Engineer: The target is galectin-3-like isoform X2 from Percomorphaceae, possibly a single domain of it: MTMAVLSSSTCGSHWFKVDFVKGSDVVFHFNPRFSEETIVRNSNVDGSWGPEEREGGFPFVQGQRFELKILVEEDSFKVAVDGTHLLEYEHRVGGLEEVTLLRVTGDVVLHSAAPSMI

The starting nanobody, numbered sequentially along its chain, is: QVQLQESGGGLVQAGGSLRLSCAASGTISRFAVMGWYRQAPGKEREFVATISSGGYTNYADSVKGRFTISRDNAKNTVYLQMNSLKPEDTAVYYCAVSLFGFLVETDASGYWGQGTQVTVSS

Folding the sequences together gives this model.
């Protein structure tokens, strides 16, 4: 059972993303966008983005530190911010054991990022 | 508790090849992800490649088509075959291991080797 734990601060005003990468695919794209006050979630498979998921709250505040936890469960990713559950994202892509890379990009300062066992 | 030892670095002419090796000793999970990062003088450390125990790979765009990562699970050893080397590839190359299923592109918070210097002359 695997969880990604990020301790970060937002450092700009546009967006950041966290991608779980399997080869050339993005199995889970987690993309908070400040200008839209929306967290866009999606997957990219064989070069193509699927339908966006956008519902839910936006707990990120520009310039403030946060802890982001993304738990990899059997049927979904569960996301929590500062210890509070935020959203679930049902798996669209199998073979999650072959995800080797976590990519963090955008207007965010990464203070730490690590896999963790629960 | 995991020790990593890189080898295979050196000086090479542009267009040449090198093969890096990294042996892991101590206790590692057979599910560990192994990888390579590099740091050029005056630059931030950057991701180069990762490989799972099942052979799934990821590469940085700057090395795709020129570098190949592989591993020998029986020896707990990861390799980086570097072909068509460019002066821009000059860096200290670090081996990394994550015991829990992925490495982070911008920061490897698992176990690290001490690095091996690769210098590509023009």

Analyst: Every structure and binding effect here is computed, not measured.

Engineer: Assess whether S52Y, in the binder's CDR2, damages binding.

Analyst: It does; predicted binding suffers badly. Ser52 only grazes target Thr100, and with tyrosine there is no reliable pose. The ring may be too large for the space, so the starting design remains the running best.

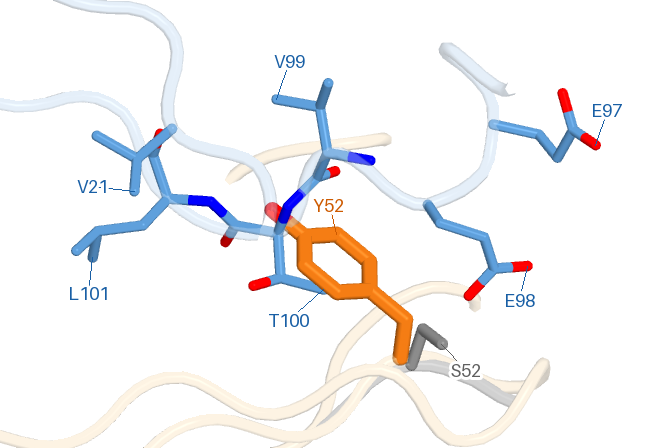
S52Y is overlaid on the earlier pose near target Glu98 and Thr100, with the old side chain gray, the new one orange and target residues blue. These views use one predicted model apiece and draw its polar contacts as dashes; the description keeps to bonds found in a majority of the models.

Engineer: Give me a call on L103F in CDR3: keep, cut, or indifferent?

Analyst: Cut; modelled binding worsens. Leu103 forms backbone hydrogen bonds with target Thr100 and Leu102, and the variant cannot be placed confidently. Phenylalanine has the same backbone groups, so its bulk may disturb the pairing indirectly.

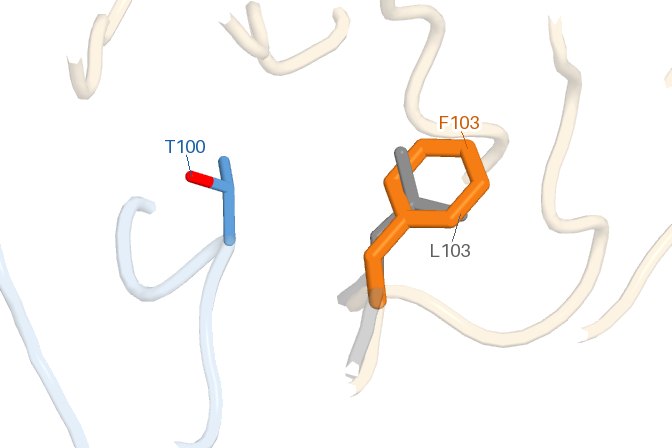
L103F is shown beside target Thr100.

Engineer: Tell me plainly whether S98W in CDR3 helps or harms.

Analyst: It harms predicted binding severely. Ser98 just brushes target Pro115, and tryptophan leaves the binding mode uncertain. Such a large side chain probably crowds the loop or the target.

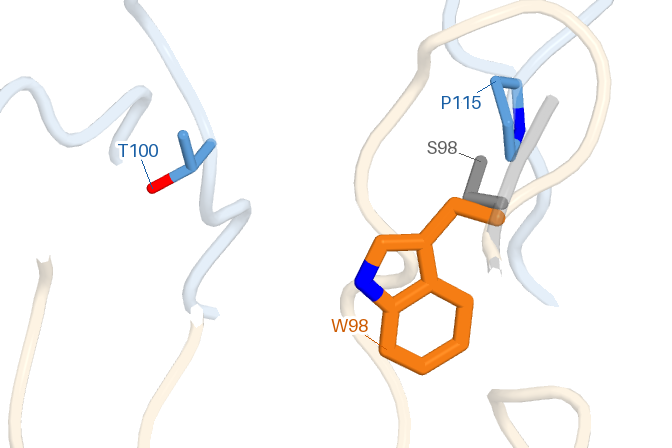
S98W is overlaid on the earlier pose near target Thr100 and Pro115.

Engineer: Is a CDR2 variant with S52G, Y56A and N58D worth synthesizing for tighter binding?

Analyst: Probably not; computed binding looks unchanged. Gly52 still grazes target Thr100, and Ala56 keeps tyrosine's contact with target Glu98. Asn58 hydrogen-bonds to the target's Gly23 backbone and Thr100, whereas Asp58 only rests against Gly23. Those bonds seem dispensable in this combination, but nothing carries forward.

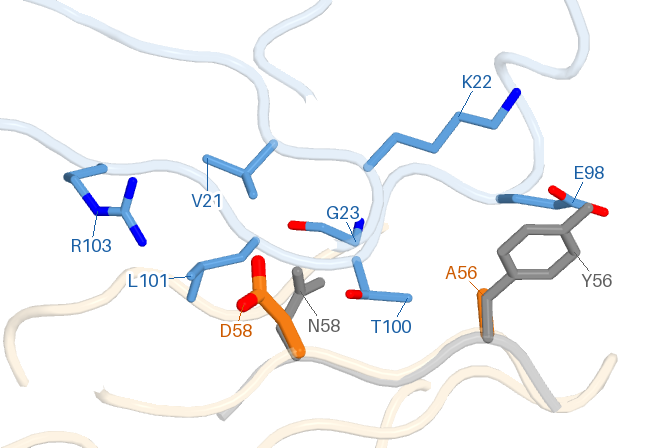
N58D and Y56A are shown with target Gly23, Glu98 and Thr100.

Engineer: Does E105Q in CDR3 damage binding?

Analyst: It does; predicted binding suffers. Glu105 lies against target Leu101 and Arg103, pairs its backbone with target Leu102, and forms a salt bridge with that arginine. Glutamine yields no dependable pose. It is similar in size but neutral, which suggests the charge matters.

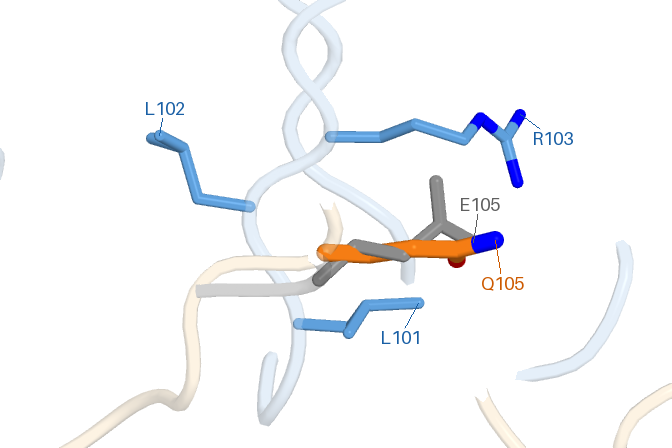
E105Q is shown with target Leu101, Leu102 and Arg103.

Engineer: Keep, cut, or indifferent on Y56K in CDR2?

Analyst: Cut; modelled binding worsens sharply. Tyr56 leans on target Glu98, and although lysine could pair with that acid, no convincing pose emerges. Since alanine is tolerated in the earlier triple, the added positive charge is a likelier culprit than the missing ring.

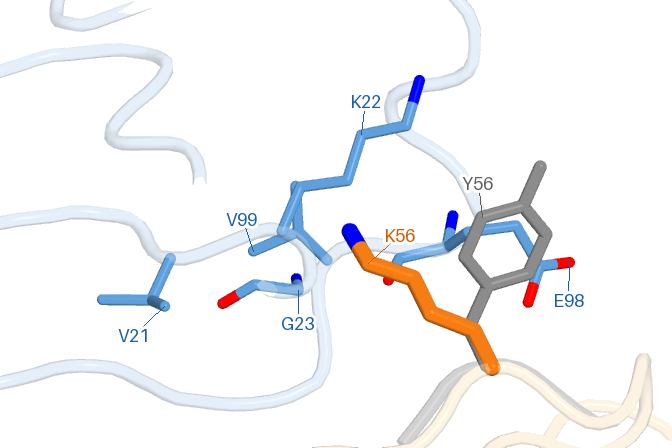
Y56K is overlaid on the earlier pose near target Lys22, Gly23 and Glu98.

Engineer: Do I51N in CDR2 plus F102S and S109I in CDR3 help or harm?

Analyst: They harm predicted binding greatly, leaving the pose unresolved. In the running best, Ile51 skims target Thr100, Ser109 hydrogen-bonds to the target's Ala113 backbone, and Phe102 nestles among target Thr2, Ala4, Thr100, Leu102 and Pro115. Losing that ring is plausibly costly, but this round cannot separate the mutations.

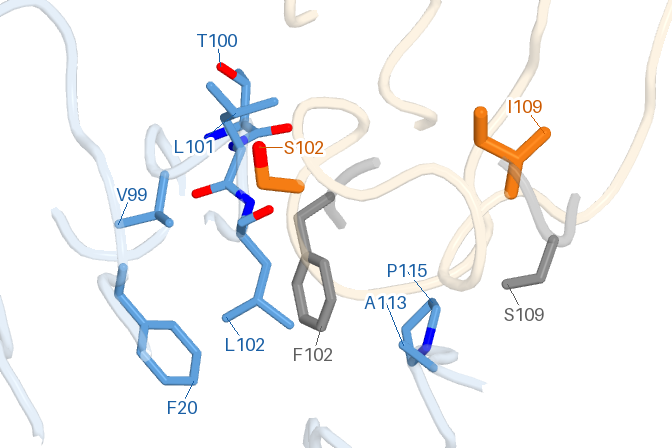
F102S and S109I are overlaid on the earlier pose near target Leu102, Ala113 and Pro115.

Engineer: Is F102V alone worth synthesizing for tighter binding?

Analyst: No, it is expected to bind worse, and its placement is uncertain. Valine is hydrophobic too, but probably too short to span target Leu102 and Pro115 as the binder's Phe102 does.

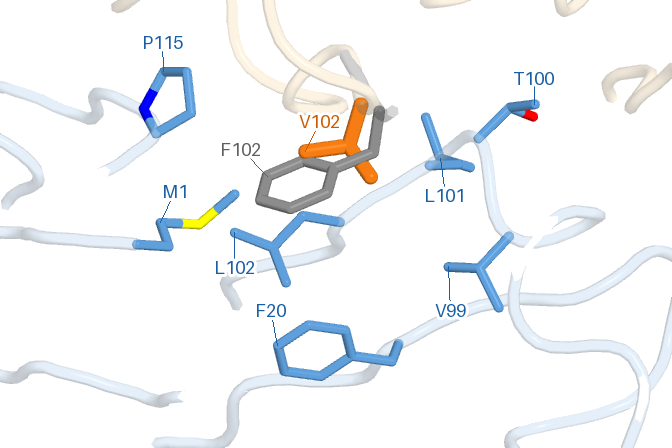
F102V is shown with target Phe20, Leu102 and Pro115.

Engineer: Assess whether T50P in CDR2 damages binding.

Analyst: It doesn't; predicted binding improves, making this the running best. Thr50's hydrogen bond to target Thr100 gives way to packing by proline, and binder Asn58 also loses its bond to Thr100. Meanwhile, binder Phe31, Ser52 and Tyr56 gain contacts with target Glu97, Glu98 and Lys22, respectively. The rigid ring may seat the neighboring loops more snugly.

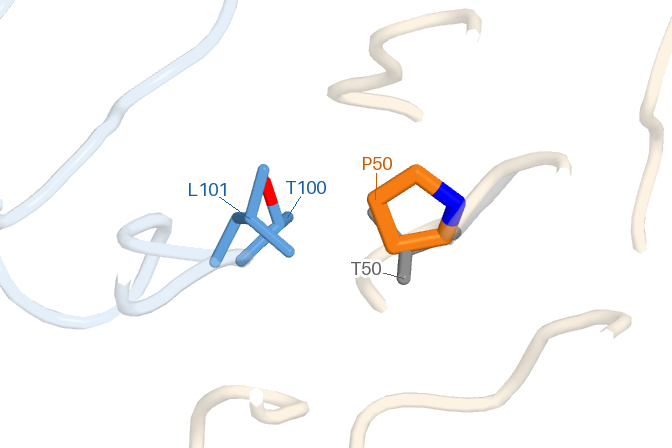
T50P is shown with target Thr100 and Leu101.

Engineer: Give me a call on adding F100Y in CDR3.

Analyst: Keep; computed binding improves, and it joins T50P in the running best. Phe100 covers target Pro115, Ser116 and Met117, while tyrosine, with its added hydroxyl, retains only Met117. The contacts don't explain the gain.

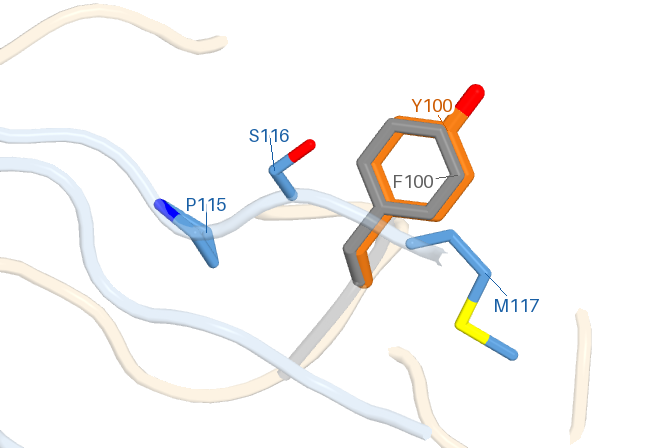
F100Y is shown with target Pro115, Ser116 and Met117.

Engineer: Tell me plainly whether S53Y in CDR2 helps or harms.

Analyst: It harms predicted binding. Ser53 grazes target Glu98, whereas tyrosine finds no lasting contact. Binder Phe31 picks up target Met117, so the cause of the decline is unclear. The running best stands.

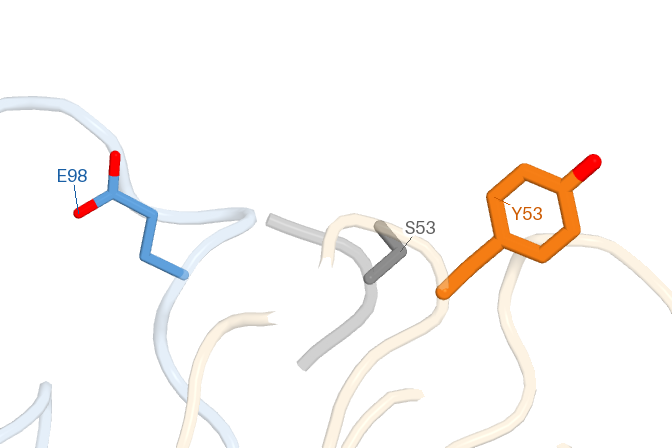
S53Y is shown beside target Glu98.

Engineer: Is S53Y worth synthesizing together with S98A and the reversion Y100F?

Analyst: Yes, likely worth it; modelled binding improves, and this becomes the running best. Phe100 regains target Pro115 and Ser116, Tyr53 brushes target Glu98 as serine does, and Ala98 gives up serine's faint touch on Pro115. Separate comparisons favor neither Tyr53 nor Phe100, so S98A or the combination may be responsible, but no variant isolates it.

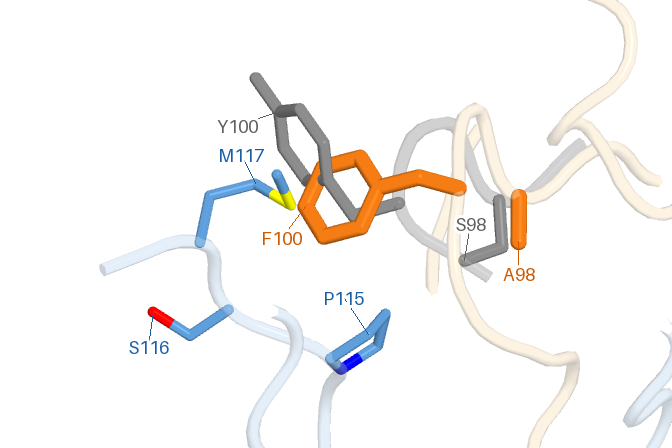
Y100F and S98A are shown with target Pro115, Ser116 and Met117.

Engineer: Does Y56I damage that design's binding?

Analyst: It doesn't; predicted binding is stable. Isoleucine keeps tyrosine's contacts with target Lys22 and Glu98 but drops Gly23, and binder Gly54 loses its backbone hydrogen bond to Glu98. An aromatic ring seems optional here, though without a gain Tyr56 stays.

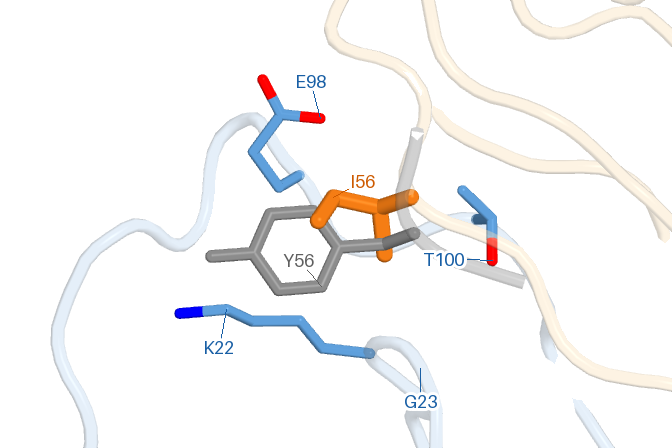
Y56I is shown with target Lys22, Gly23 and Glu98.

Engineer: Keep, cut, or indifferent on F102Y?

Analyst: Cut; computed binding falls steeply. Phe102 now sits in a largely nonpolar pocket that includes target Ala4, Phe20, Val99, Leu102, Ala114 and Pro115. Tyrosine stays there but loses Ala4 and Ala114, and binder Tyr56 loses target Gly23. The pocket probably has little room for a hydroxyl and cannot repay the cost of removing it from water.

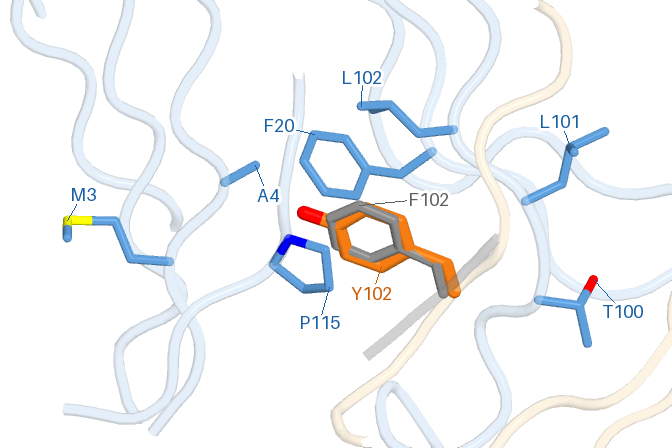
F102Y is shown with target Ala4, Phe20, Leu102 and Pro115.

Engineer: Do F31S in CDR1 plus Y53F and G54A in CDR2 help or harm?

Analyst: They harm predicted binding. All three positions disengage: gone are Phe31's packing against target Glu97, Tyr53's light touch on target Glu98 and Gly54's backbone bond to it. Binder Ser52 also stops packing there. A looser hold on this acidic loop may explain the result, with no single mutation identifiable as the cause.

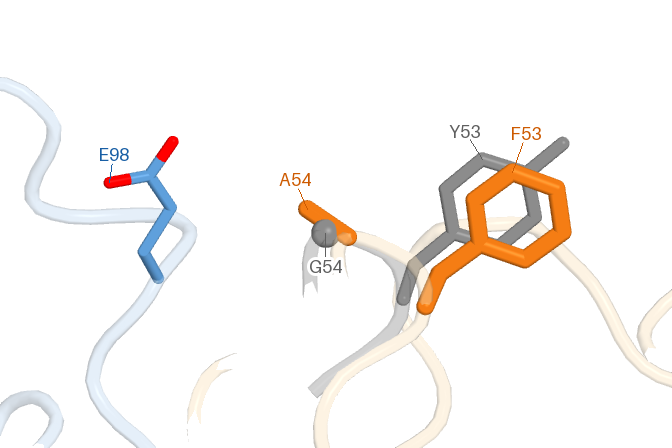
G54A and Y53F are shown beside target Glu98.

Engineer: Is E105I worth synthesizing if I want tighter binding?

Analyst: No, it is predicted to bind far worse, with no trustworthy pose. Isoleucine cannot replace Glu105's salt bridge to target Arg103. It fares poorly like glutamine, reinforcing the case for an acid.

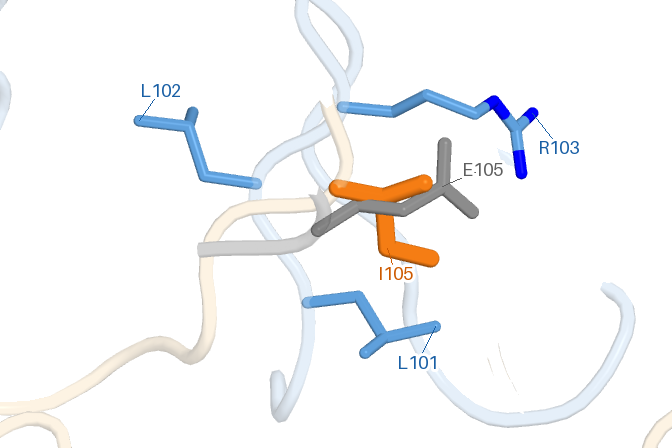
E105I is shown with target Leu101, Leu102 and Arg103.

Engineer: Assess whether F102Y, L103S and E105R together damage binding.

Analyst: They do; modelled binding suffers heavily, and no clear pose remains. They alter the binder's pocket-filling ring, a residue that pairs with the target backbone, and the salt bridge. Arginine might repel target Arg103, but F102Y is already very costly alone.

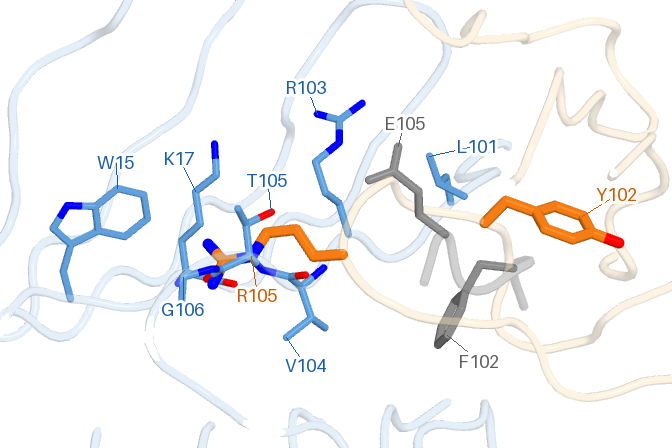
F102Y and E105R are overlaid on the earlier pose near target Leu101 and Arg103.

Engineer: Give me a call on V33I, S52D and D107G, one in each CDR.

Analyst: Cut; predicted binding worsens greatly. Ile33 meets target Thr100 as valine does, and binder position 107 has no stable contact either way. Ser52 hydrogen-bonds and packs with target Glu98, whereas Asp52 lies against Thr100, and binder Gly54 loses its bond to Glu98. Repulsion between the acids is plausible, though not isolated.

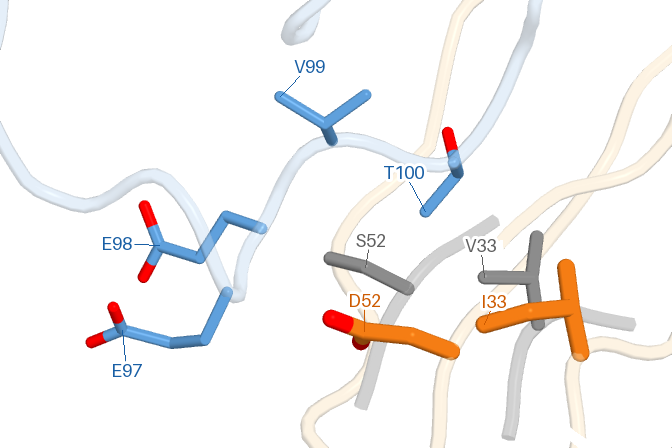
S52D and V33I are shown with target Glu98 and Thr100.

Engineer: Tell me plainly whether F100G helps or harms.

Analyst: It harms computed binding severely. Phe100's packing across target Pro115, Ser116 and Met117 shrinks to glancing contact with target Thr2 and Pro115. Binder Phe31 reaches Met117, apparently without compensating. Glycine removes the ring's surface and may also loosen CDR3.

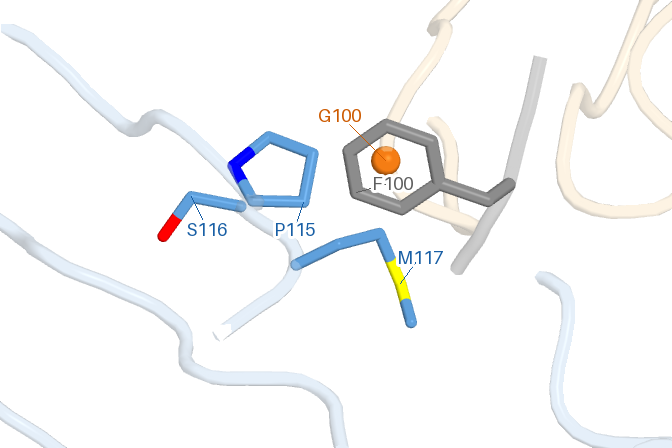
F100G is shown with target Pro115, Ser116 and Met117.

Engineer: Which design is best overall?

Analyst: The one carrying T50P, S53Y and S98A. It is predicted to bind far better than the start, with moderate confidence in its interface: QVQLQESGGGLVQAGGSLRLSCAASGTISRFAVMGWYRQAPGKEREFVAPISYGGYTNYADSVKGRFTISRDNAKNTVYLQMNSLKPEDTAVYYCAVALFGFLVETDASGYWGQGTQVTVSS

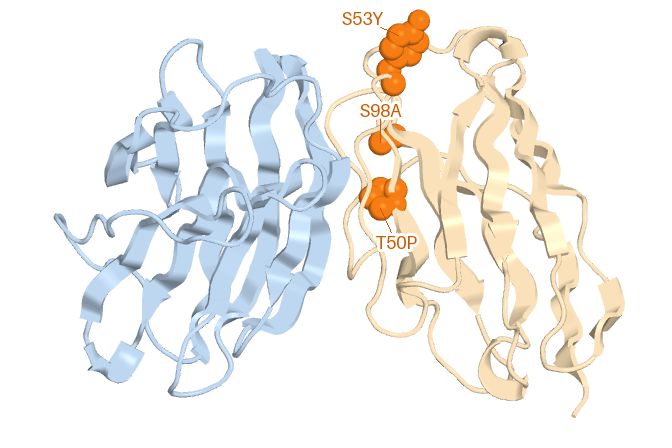
The whole final complex shows the target in pale blue, the binder in pale orange and the side chains that differ from the start as orange spheres.

Engineer: What does this target want from a binder?

Analyst: The predictions favor a CDR3 that pairs with the target strand at Thr100 and Leu102 through the backbones of binder Leu103 and Glu105. Around that pairing, they favor phenylalanine at binder position 102 for the nonpolar pocket, an acid at 105 for target Arg103, and an aromatic ring at 100 against target Met117.

In CDR2, they favor Pro50 against target Thr100, with small, uncharged Ser52 and Gly54 bonding to target Glu98, while position 56 accepts tyrosine or isoleucine. Binder Phe31, Val33 and framework Phe47 add packing against target Glu97, Thr100 and Leu101, respectively.

They disfavor large rings at binder positions 52 and 98, lysine at 56, glycine at 100, a smaller or hydroxyl-bearing residue at 102, phenylalanine at 103, and losing the negative charge at 105.